# Nanobody design against a pentapeptide repeat protein

The target is a pentapeptide repeat protein from Chroococcidiopsis cubana.

Target sequence: MDLKNFYFHTANLSNADFRGTNLSNANLFGANLVNTNLSNANLSNSLLCFVKWGNTNLNGAIVKGARFDDDYWLSETQRRDLIERGAIFIVHDESKSYHTAEDCQ

Starting nanobody, numbered sequentially rather than by an antibody scheme: QVQLVESGGGLVQAGGSLTLSCVASGRPHSTLVTGWFRQAPGKEREFVAAIDWYLGSTNYADSVKGRFTISRDDAKNTVYLQMNSLKPEETAVYYCAADRGGDLSSDESEYEYWGQGTQVTVSS

Backbone model:
């Protein structure tokens, strides 16, 4: 399935099956990905800040250039693995009273 | 990680008004949405209203539209619920809740952080 450049900003995608799906450059800012299967999905250059994680399968997913933030749901081991696969972890400005997808880039 | 404290509950006559406050602390900027829920005696907890921190968009339960207003004060990390034209059936414990995601969900299971609740009693 090809969902390149799709706008999923704040979407509820919980329990979805995106195995092998092309989600490159997708906007997933603030999306719910709890129980979502993204194994072997292409998430390259996607926006994944403020995503709700939980039992989310990222095995074999392409994450080069994907933007993640500091998320207490991801273990240190998971975070390190994603960084080694080319993910970028965004550190949010704690002095801001709100956040947008532009802060995720 | 986020602590939420409600205040402003109390006793009010039917037709009266109250304003509830929800103050966030800890890592208040780590969540995108704050909502209000309520639980009347013997009933399940139900959605009242939600607001997001990135656009100020709101979602209201049909039963409160036009009478309740949710708002925010970014400088104080506080969300308000202004309740006008209160009815006796709105007697409940009111809870504030916060969620990391940006969906203005009416589903309580989507919210990760919860306050202790504040009692609102509307006398007939």
């Amino acid at each position: 399935m090809d969902l390149k450049n799709f706008y999923f900003h704040t979407a509820n995608l919980s329990n979805a099956d995106f195995r092998g799906t092309n989600l490159s450059n997708a906007n997933l800012f603030g999306a719910n990905l709890v129980n979502t299967n993204l194994s072997n999905a292409n998430l390259s250059n996607s926006l994944l800040c403020f995503v709700k994680w939980g039992n989310t399968n990222l095995n074999g997913a392409i994450v080069k250039g994907a933007r993640f933030d500091d998320d207490y749901w991801l273990s240190e081991t998971q975070r390190r693995d994603l960084i080694e696969r080319g993910a970028i972890f965004i550190v949010h400005d704690e002095s801001k009273s709100y956040h947008t997808a532009e802060d995720c880039q | 990680q986020v602590q939420l404290v409600e205040s402003g509950g109390g006793l009010v006559q039917a037709g009266g008004s109250l304003t509830l406050s929800c103050v966030a602390s800890g890592r208040p900027h780590s969540t995108l949405v704050t909502g209000w829920f309520r639980q009347a005696p013997g009933k399940e907890r139900e959605f009242v209203a939600a607001i997001d921190w990135y656009l100020g968009s709101t979602n209201y339960a049909d039963s409160v539209k036009g009478r309740f207003t949710i708002s925010r004060d970014d400088a104080k990390n506080t969300v308000y619920l202004q309740m006008n034209s209160l009815k006796p059936e709105e007697t409940a414990v009111y809870y504030c809740a916060a969620d990391r995601g940006g969906d203005l969900s009416s589903d309580e299971s989507e919210y990760e952080y919860w306050g202790q609740g504040t009692q609102v009693t509307v006398s007939s």

Every structure and every verdict on binding here comes from prediction, not measurement.

## Design 1

With p.Asp99Gln and p.Glu112Val in CDR3, the modelled interface deteriorates relative to the starting nanobody. Binder Asp99 forms a salt bridge with target Lys52, while binder Glu112 hydrogen-bonds to target Tyr72 and rests against Trp73. Neutral glutamine cannot supply that bridge, nor valine that hydrogen bond. Either loss may matter, but the variant has no reliable pose to inspect.

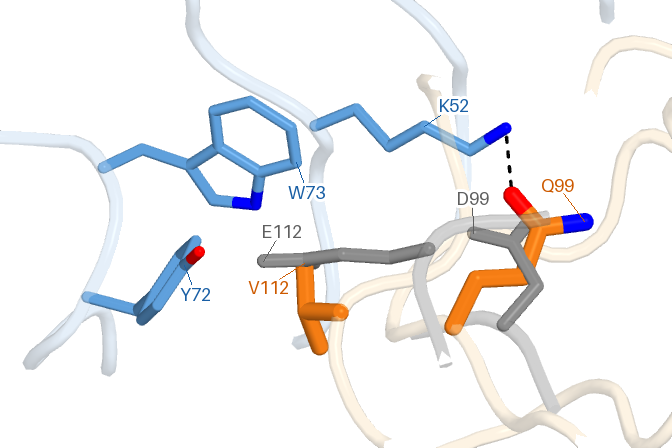
Swaps p.Glu112Val and p.Asp99Gln near target Lys52, Tyr72 and Trp73, with old side chains gray, new ones orange and target residues blue. These views use one predicted model apiece and draw its polar contacts as dashes; only those that persist from model to model count as bonds in the text.

## Design 2

Pairing p.Ser30Pro with p.Tyr113Phe makes the modelled interface deteriorate sharply. In the starting nanobody, Ser30 of CDR1 only grazes target Phe50, and Tyr113 of CDR3 packs against and hydrogen-bonds to target Tyr72. The variant cannot be placed with confidence. Proline may constrain CDR1 unfavorably, and phenylalanine lacks tyrosine's hydrogen-bonding hydroxyl.

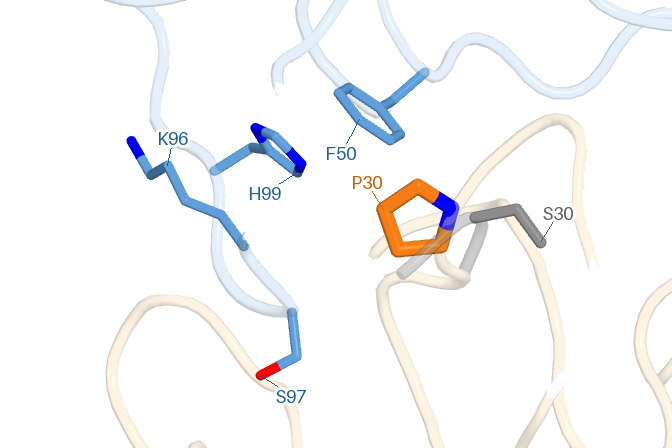
Swap p.Ser30Pro with target Phe50, Lys96, Ser97 and His99.

## Design 3

The swaps are p.Thr31Ile and p.Glu110Asp, and the modelled interface deteriorates. Thr31 of CDR1 has no steady partner, whereas Glu110 of CDR3 hydrogen-bonds to target Asn32 and holds target Lys52 through both its backbone and its charge. Aspartate keeps the charge with less reach, but without a dependable pose neither swap can be singled out.

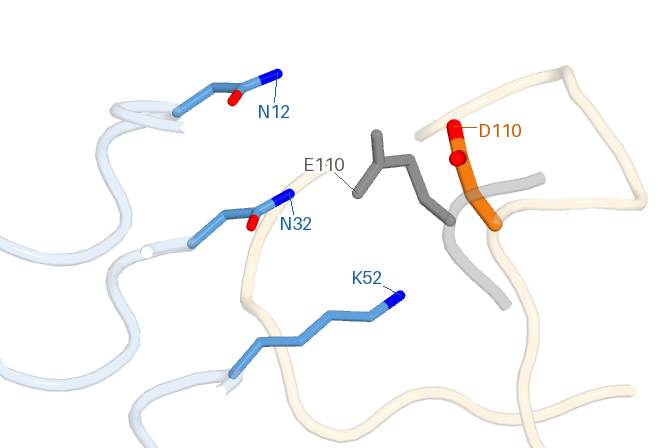
Swap p.Glu110Asp beside target Asn12, Asn32 and Lys52.

## Design 4

When p.Glu110Asp comes with p.Glu112Gln, the modelled interface improves, and this design becomes the current lead. Binder Asp110 keeps the salt bridge to target Lys52 but drops the two hydrogen bonds. Binder Gln112 packs against target Tyr72 and Trp73, no longer hydrogen-bonding to the former. Elsewhere, Arg27 of CDR1 gains salt bridges to target Asp71 and Glu94, while some other contacts disappear. Aspartate is thus tolerable at binder position 110, which casts suspicion on Ile31 in design 3.

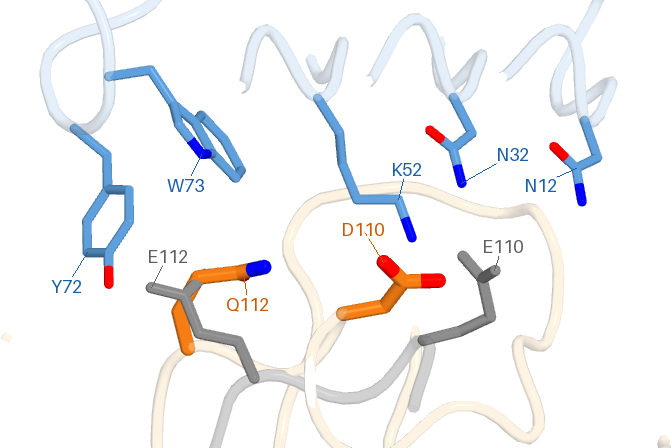
Swaps p.Glu112Gln and p.Glu110Asp with target Asn32, Lys52, Tyr72 and Trp73.

## Design 5

Under p.Thr31Asp, p.Arg100Gly and p.Asp110Arg, the modelled interface deteriorates severely. In the current lead, Thr31 brushes target Phe50, and Arg100 of CDR3 lies against target Phe50 and Trp73 while bonding to the backbone and carboxylate of Asp69. Glycine removes that side chain, and binder Arg110 puts a positive charge where an acid pairs with target Lys52. Either could explain why no convincing pose emerges.

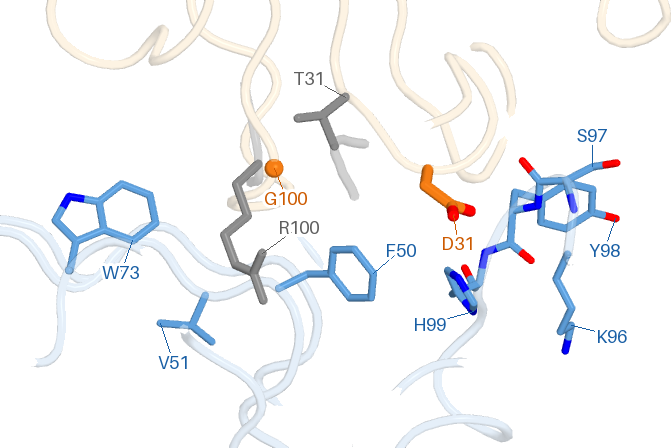
Swaps p.Arg100Gly and p.Thr31Asp, laid onto the earlier design's pose, with target Phe50, Val51, Trp73 and His99.

## Design 6

This design carries p.Leu32Gln and p.Arg100Leu, and the modelled interface deteriorates greatly. Leu32 of CDR1 sits against target Phe29 and Phe50, an oily patch that probably suits polar glutamine poorly. Leucine at binder position 100 could still pack but cannot replace the salt bridge to target Asp69. The variant's placement is uncertain.

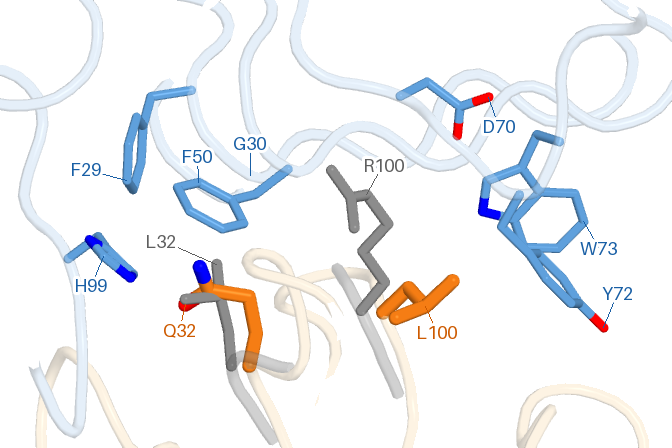
Swaps p.Arg100Leu and p.Leu32Gln among target Phe29, Phe50, Asp70 and Trp73.

## Design 7

With p.Asp103Gln and the reversion p.Gln112Glu, the modelled interface improves, and both swaps pass into the current lead. Asp103 of CDR3 contacts target Asn12, Asn32 and Lys52; the longer, neutral glutamine instead hydrogen-bonds to the backbone of target Thr10. Binder Glu112 has no steady contact.

The backbones of binder His29 and Thr31 also gain hydrogen bonds to target His99, and binder Arg27 gains packing against target Tyr72 while losing its bridge to Asp71. The benefit may come from this wider rearrangement.

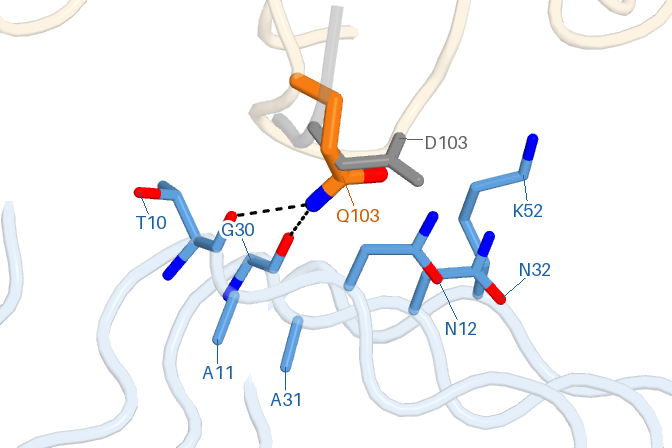
Swap p.Asp103Gln with target Thr10, Asn12, Asn32 and Lys52.

## Design 8

After p.Arg27Lys and p.Arg100Asn, the modelled interface deteriorates steeply, leaving no trustworthy pose. In the current lead, Arg27 engages target Asp70 and Tyr72. Binder Arg100 lies along target Phe50, Val51 and Lys52 and forms salt bridges with Asp69 and Asp71. Lysine preserves a charge, whereas asparagine gives up both charge and length, making position 100 the likelier cause.

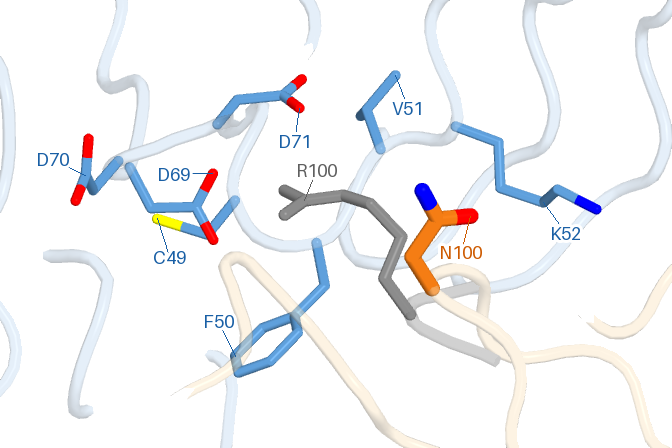
Swap p.Arg100Asn, laid onto the earlier design's pose, with target Phe50, Val51, Asp69 and Asp71.

## Design 9

Two CDR1 swaps, p.His29Leu and p.Leu32Phe, make the modelled interface deteriorate heavily. Binder His29 hydrogen-bonds to the backbone of target Glu94 and Lys96, which a leucine side chain cannot do. Binder Leu32 fits among target Phe29, Phe50 and His99, where a rigid ring may be too bulky. The predicted complex is too uncertain to check either idea.

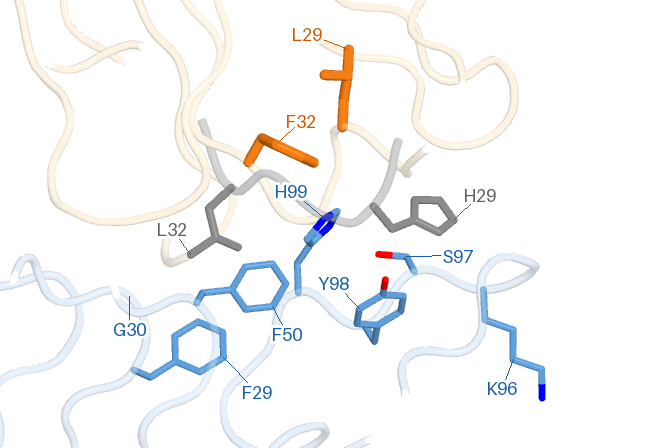
Swaps p.His29Leu and p.Leu32Phe, laid onto the earlier design's pose, with target Phe29, Phe50, Lys96 and His99.

## Design 10

Combining p.Leu32Trp, p.Gly101Asn and p.Asp110Ser, this design sees the modelled interface deteriorate sharply, with no settled pose. Tryptophan may overfill the aromatic site of binder Leu32. Gly101 of CDR3 skims target Gly30, Phe50 and Lys52, so a side chain there could crowd them. Binder Ser110 could keep the backbone hydrogen bond to target Lys52 but offers it no negative charge.

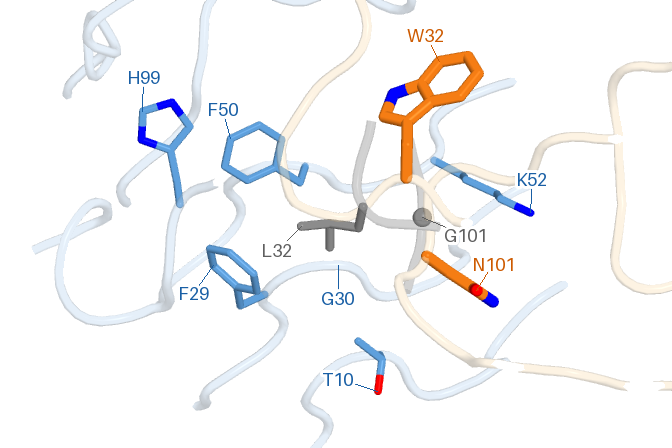
Swaps p.Leu32Trp and p.Gly101Asn near target Phe29, Gly30, Phe50 and Lys52.

## Design 11

With p.Arg27Gln and p.Tyr54Phe, the modelled interface deteriorates by a wide margin. Binder Gln27 loses arginine's salt bridge to target Asp70 and hydrogen bond to Tyr72, making only glancing contact with Tyr72 and Glu94. In CDR2, Phe54 extends tyrosine's packing from target His9 to Thr10 and His99 as well. The lost charge is a plausible cause, though the missing hydroxyl cannot be excluded.

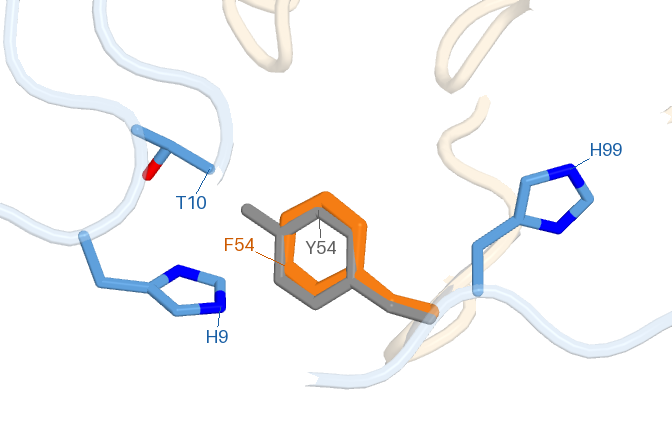
Swap p.Tyr54Phe beside target His9, Thr10 and His99.

## Design 12

The swaps are p.Arg27Gly and p.Leu32Met; the modelled interface deteriorates severely. Glycine leaves nothing to reach target Asp70 and Tyr72, and flexible methionine may fit target Phe29, Phe50 and His99 less snugly than branched leucine. No reliable arrangement is found, and the two effects remain entangled.

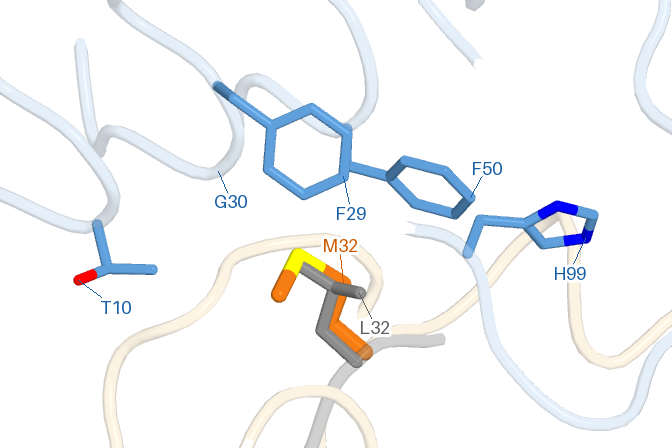
Swap p.Leu32Met among target Phe29, Phe50 and His99.

## Design 13

Following p.Gly102Gln and p.Gln103Met in CDR3, the modelled interface deteriorates greatly and the pose becomes doubtful. Binder Gly102 makes a backbone-to-backbone hydrogen bond with target Gly30, a close approach that may leave no room for a side chain. Methionine lacks the amide through which binder Gln103 bonds to the backbone of target Thr10.

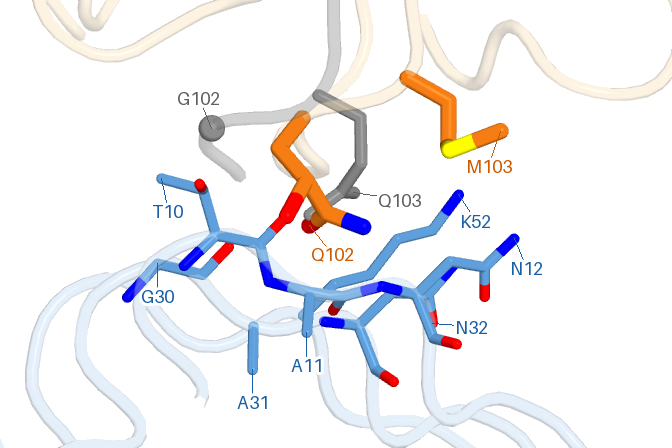
Swaps p.Gly102Gln and p.Gln103Met with target Thr10, Asn12, Gly30 and Asn32.

## Design 14

When the reversion p.Gln103Asp accompanies p.Ser106Thr, the modelled interface deteriorates steeply, with no credible pose. Aspartate cannot donate glutamine's hydrogen bond to the backbone of target Thr10. Yet earlier leads tolerate Asp103, and Ser106 of CDR3 has no steady target contact, so the contacts do not explain the size of the drop.

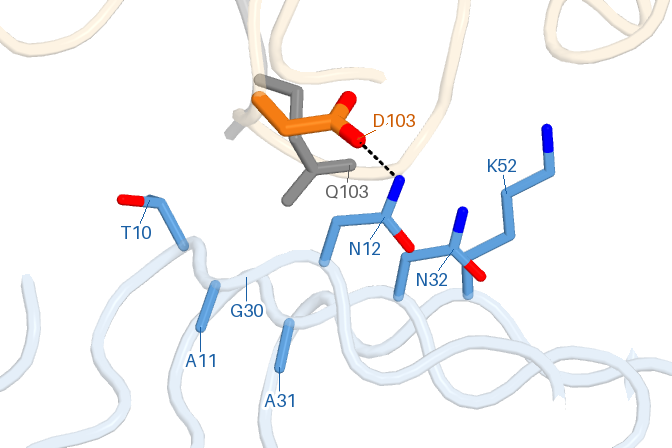
Swap p.Gln103Asp near target Thr10, Asn12, Asn32 and Lys52.

## Design 15

With p.Arg27Lys, p.Leu55Glu and p.Glu112Gln, the modelled interface improves greatly, and all three enter the current lead. Binder Lys27 rests against target Glu94, replacing arginine's contacts with Asp70 and Tyr72. Binder Gln112 packs against target Trp73, where glutamate has no steady hold, and binder Asp110 regains its salt bridge to target Lys52. Position 55 of CDR2 lacks a steady partner before and after.

No single swap can take the credit. The presence of Lys27 here does support the inference that Asn100 is the problem in design 8.

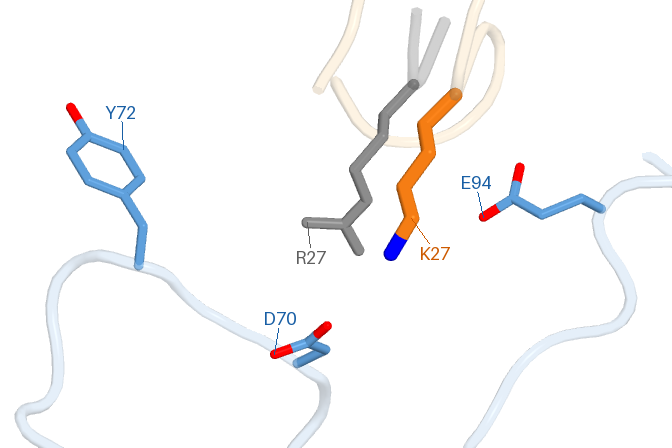
Swap p.Arg27Lys with target Asp70, Tyr72 and Glu94.

## Design 16

Introducing p.Pro28Gly and p.Asp110Tyr makes the modelled interface deteriorate heavily. Binder Tyr110 keeps the backbone hydrogen bond to target Lys52 but trades the salt bridge for packing. In CDR1, Gly28 loses proline's faint contact with target Glu94, and neighboring His29 loses contacts with target Lys96, Tyr98 and His99, perhaps because the loop loosens. New contacts elsewhere, including binder Ser30 against target Phe50, do not compensate.

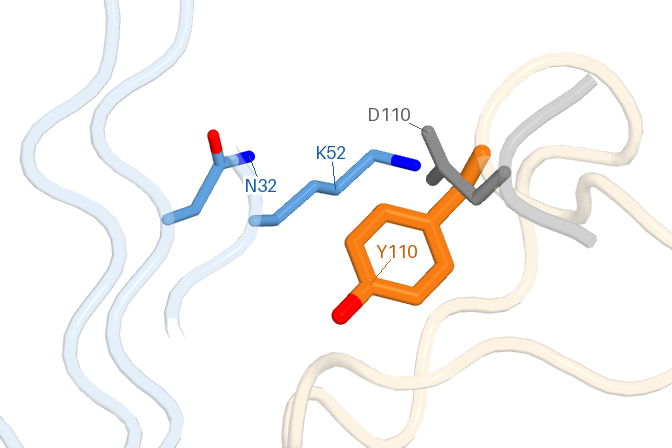
Swap p.Asp110Tyr beside target Asn32 and Lys52.

## Design 17

Under p.Leu32Gln and p.Trp53Gln, the modelled interface deteriorates sharply, and the nanobody cannot be reliably placed. Binder Leu32 nestles against target Phe29, Phe50 and His99, and Trp53 of CDR2 leans on that same histidine. Two polar amides probably cover these rings poorly.

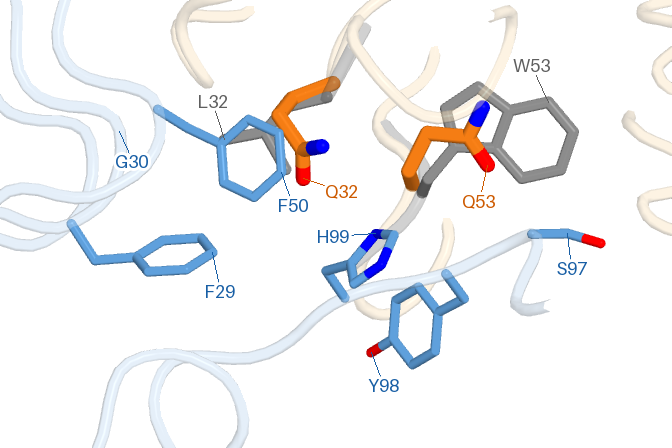
Swaps p.Leu32Gln and p.Trp53Gln with target Phe29, Phe50 and His99.

## The resulting nanobody

Design 15 is the best overall, with a confidently modelled interface that improves greatly on the start. It carries p.Arg27Lys, p.Leu55Glu, p.Asp103Gln, p.Glu110Asp and p.Glu112Gln.

Final sequence: QVQLVESGGGLVQAGGSLTLSCVASGKPHSTLVTGWFRQAPGKEREFVAAIDWYEGSTNYADSVKGRFTISRDDAKNTVYLQMNSLKPEETAVYYCAADRGGQLSSDESDYQYWGQGTQVTVSS

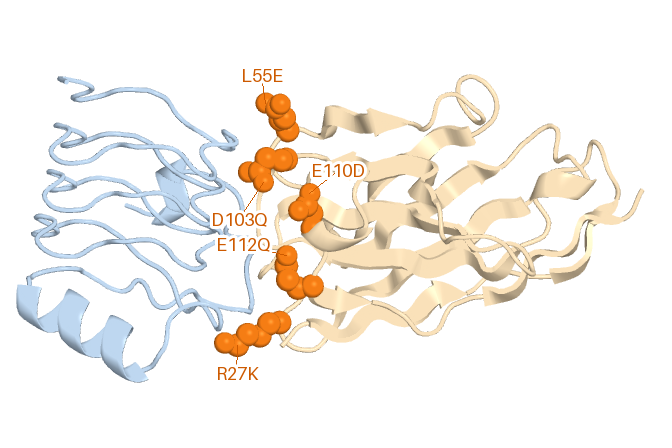
The whole final complex, with the target pale blue, the binder pale orange and side chains that differ from the start as orange spheres.

## What the target wants

In CDR3, the predictions favor complementary charges: Arg100 reaching target Asp69 and Asp71, and Asp99 and Asp110 pairing with target Lys52. They also favor binder Gly102 and Gln103 for hydrogen bonds to the target backbone at Gly30 and Thr10. Binder Gln112 packs against target Trp73, although glutamate there also appears in an improved design.

In CDR1, they favor a positive side chain at position 27, hydrogen-bonding His29 along target residues 94 to 99, and medium-sized, hydrophobic Leu32 against target Phe29, Phe50 and His99. In CDR2, aromatic Trp53 and Tyr54 together cover target His99, His9 and Thr10.

The predictions disfavor designs that remove those charges, make binder position 32 polar or bulkier, or add side chains at binder Gly101 or Gly102. Because every swap arrives in company, each single-position preference remains an inference.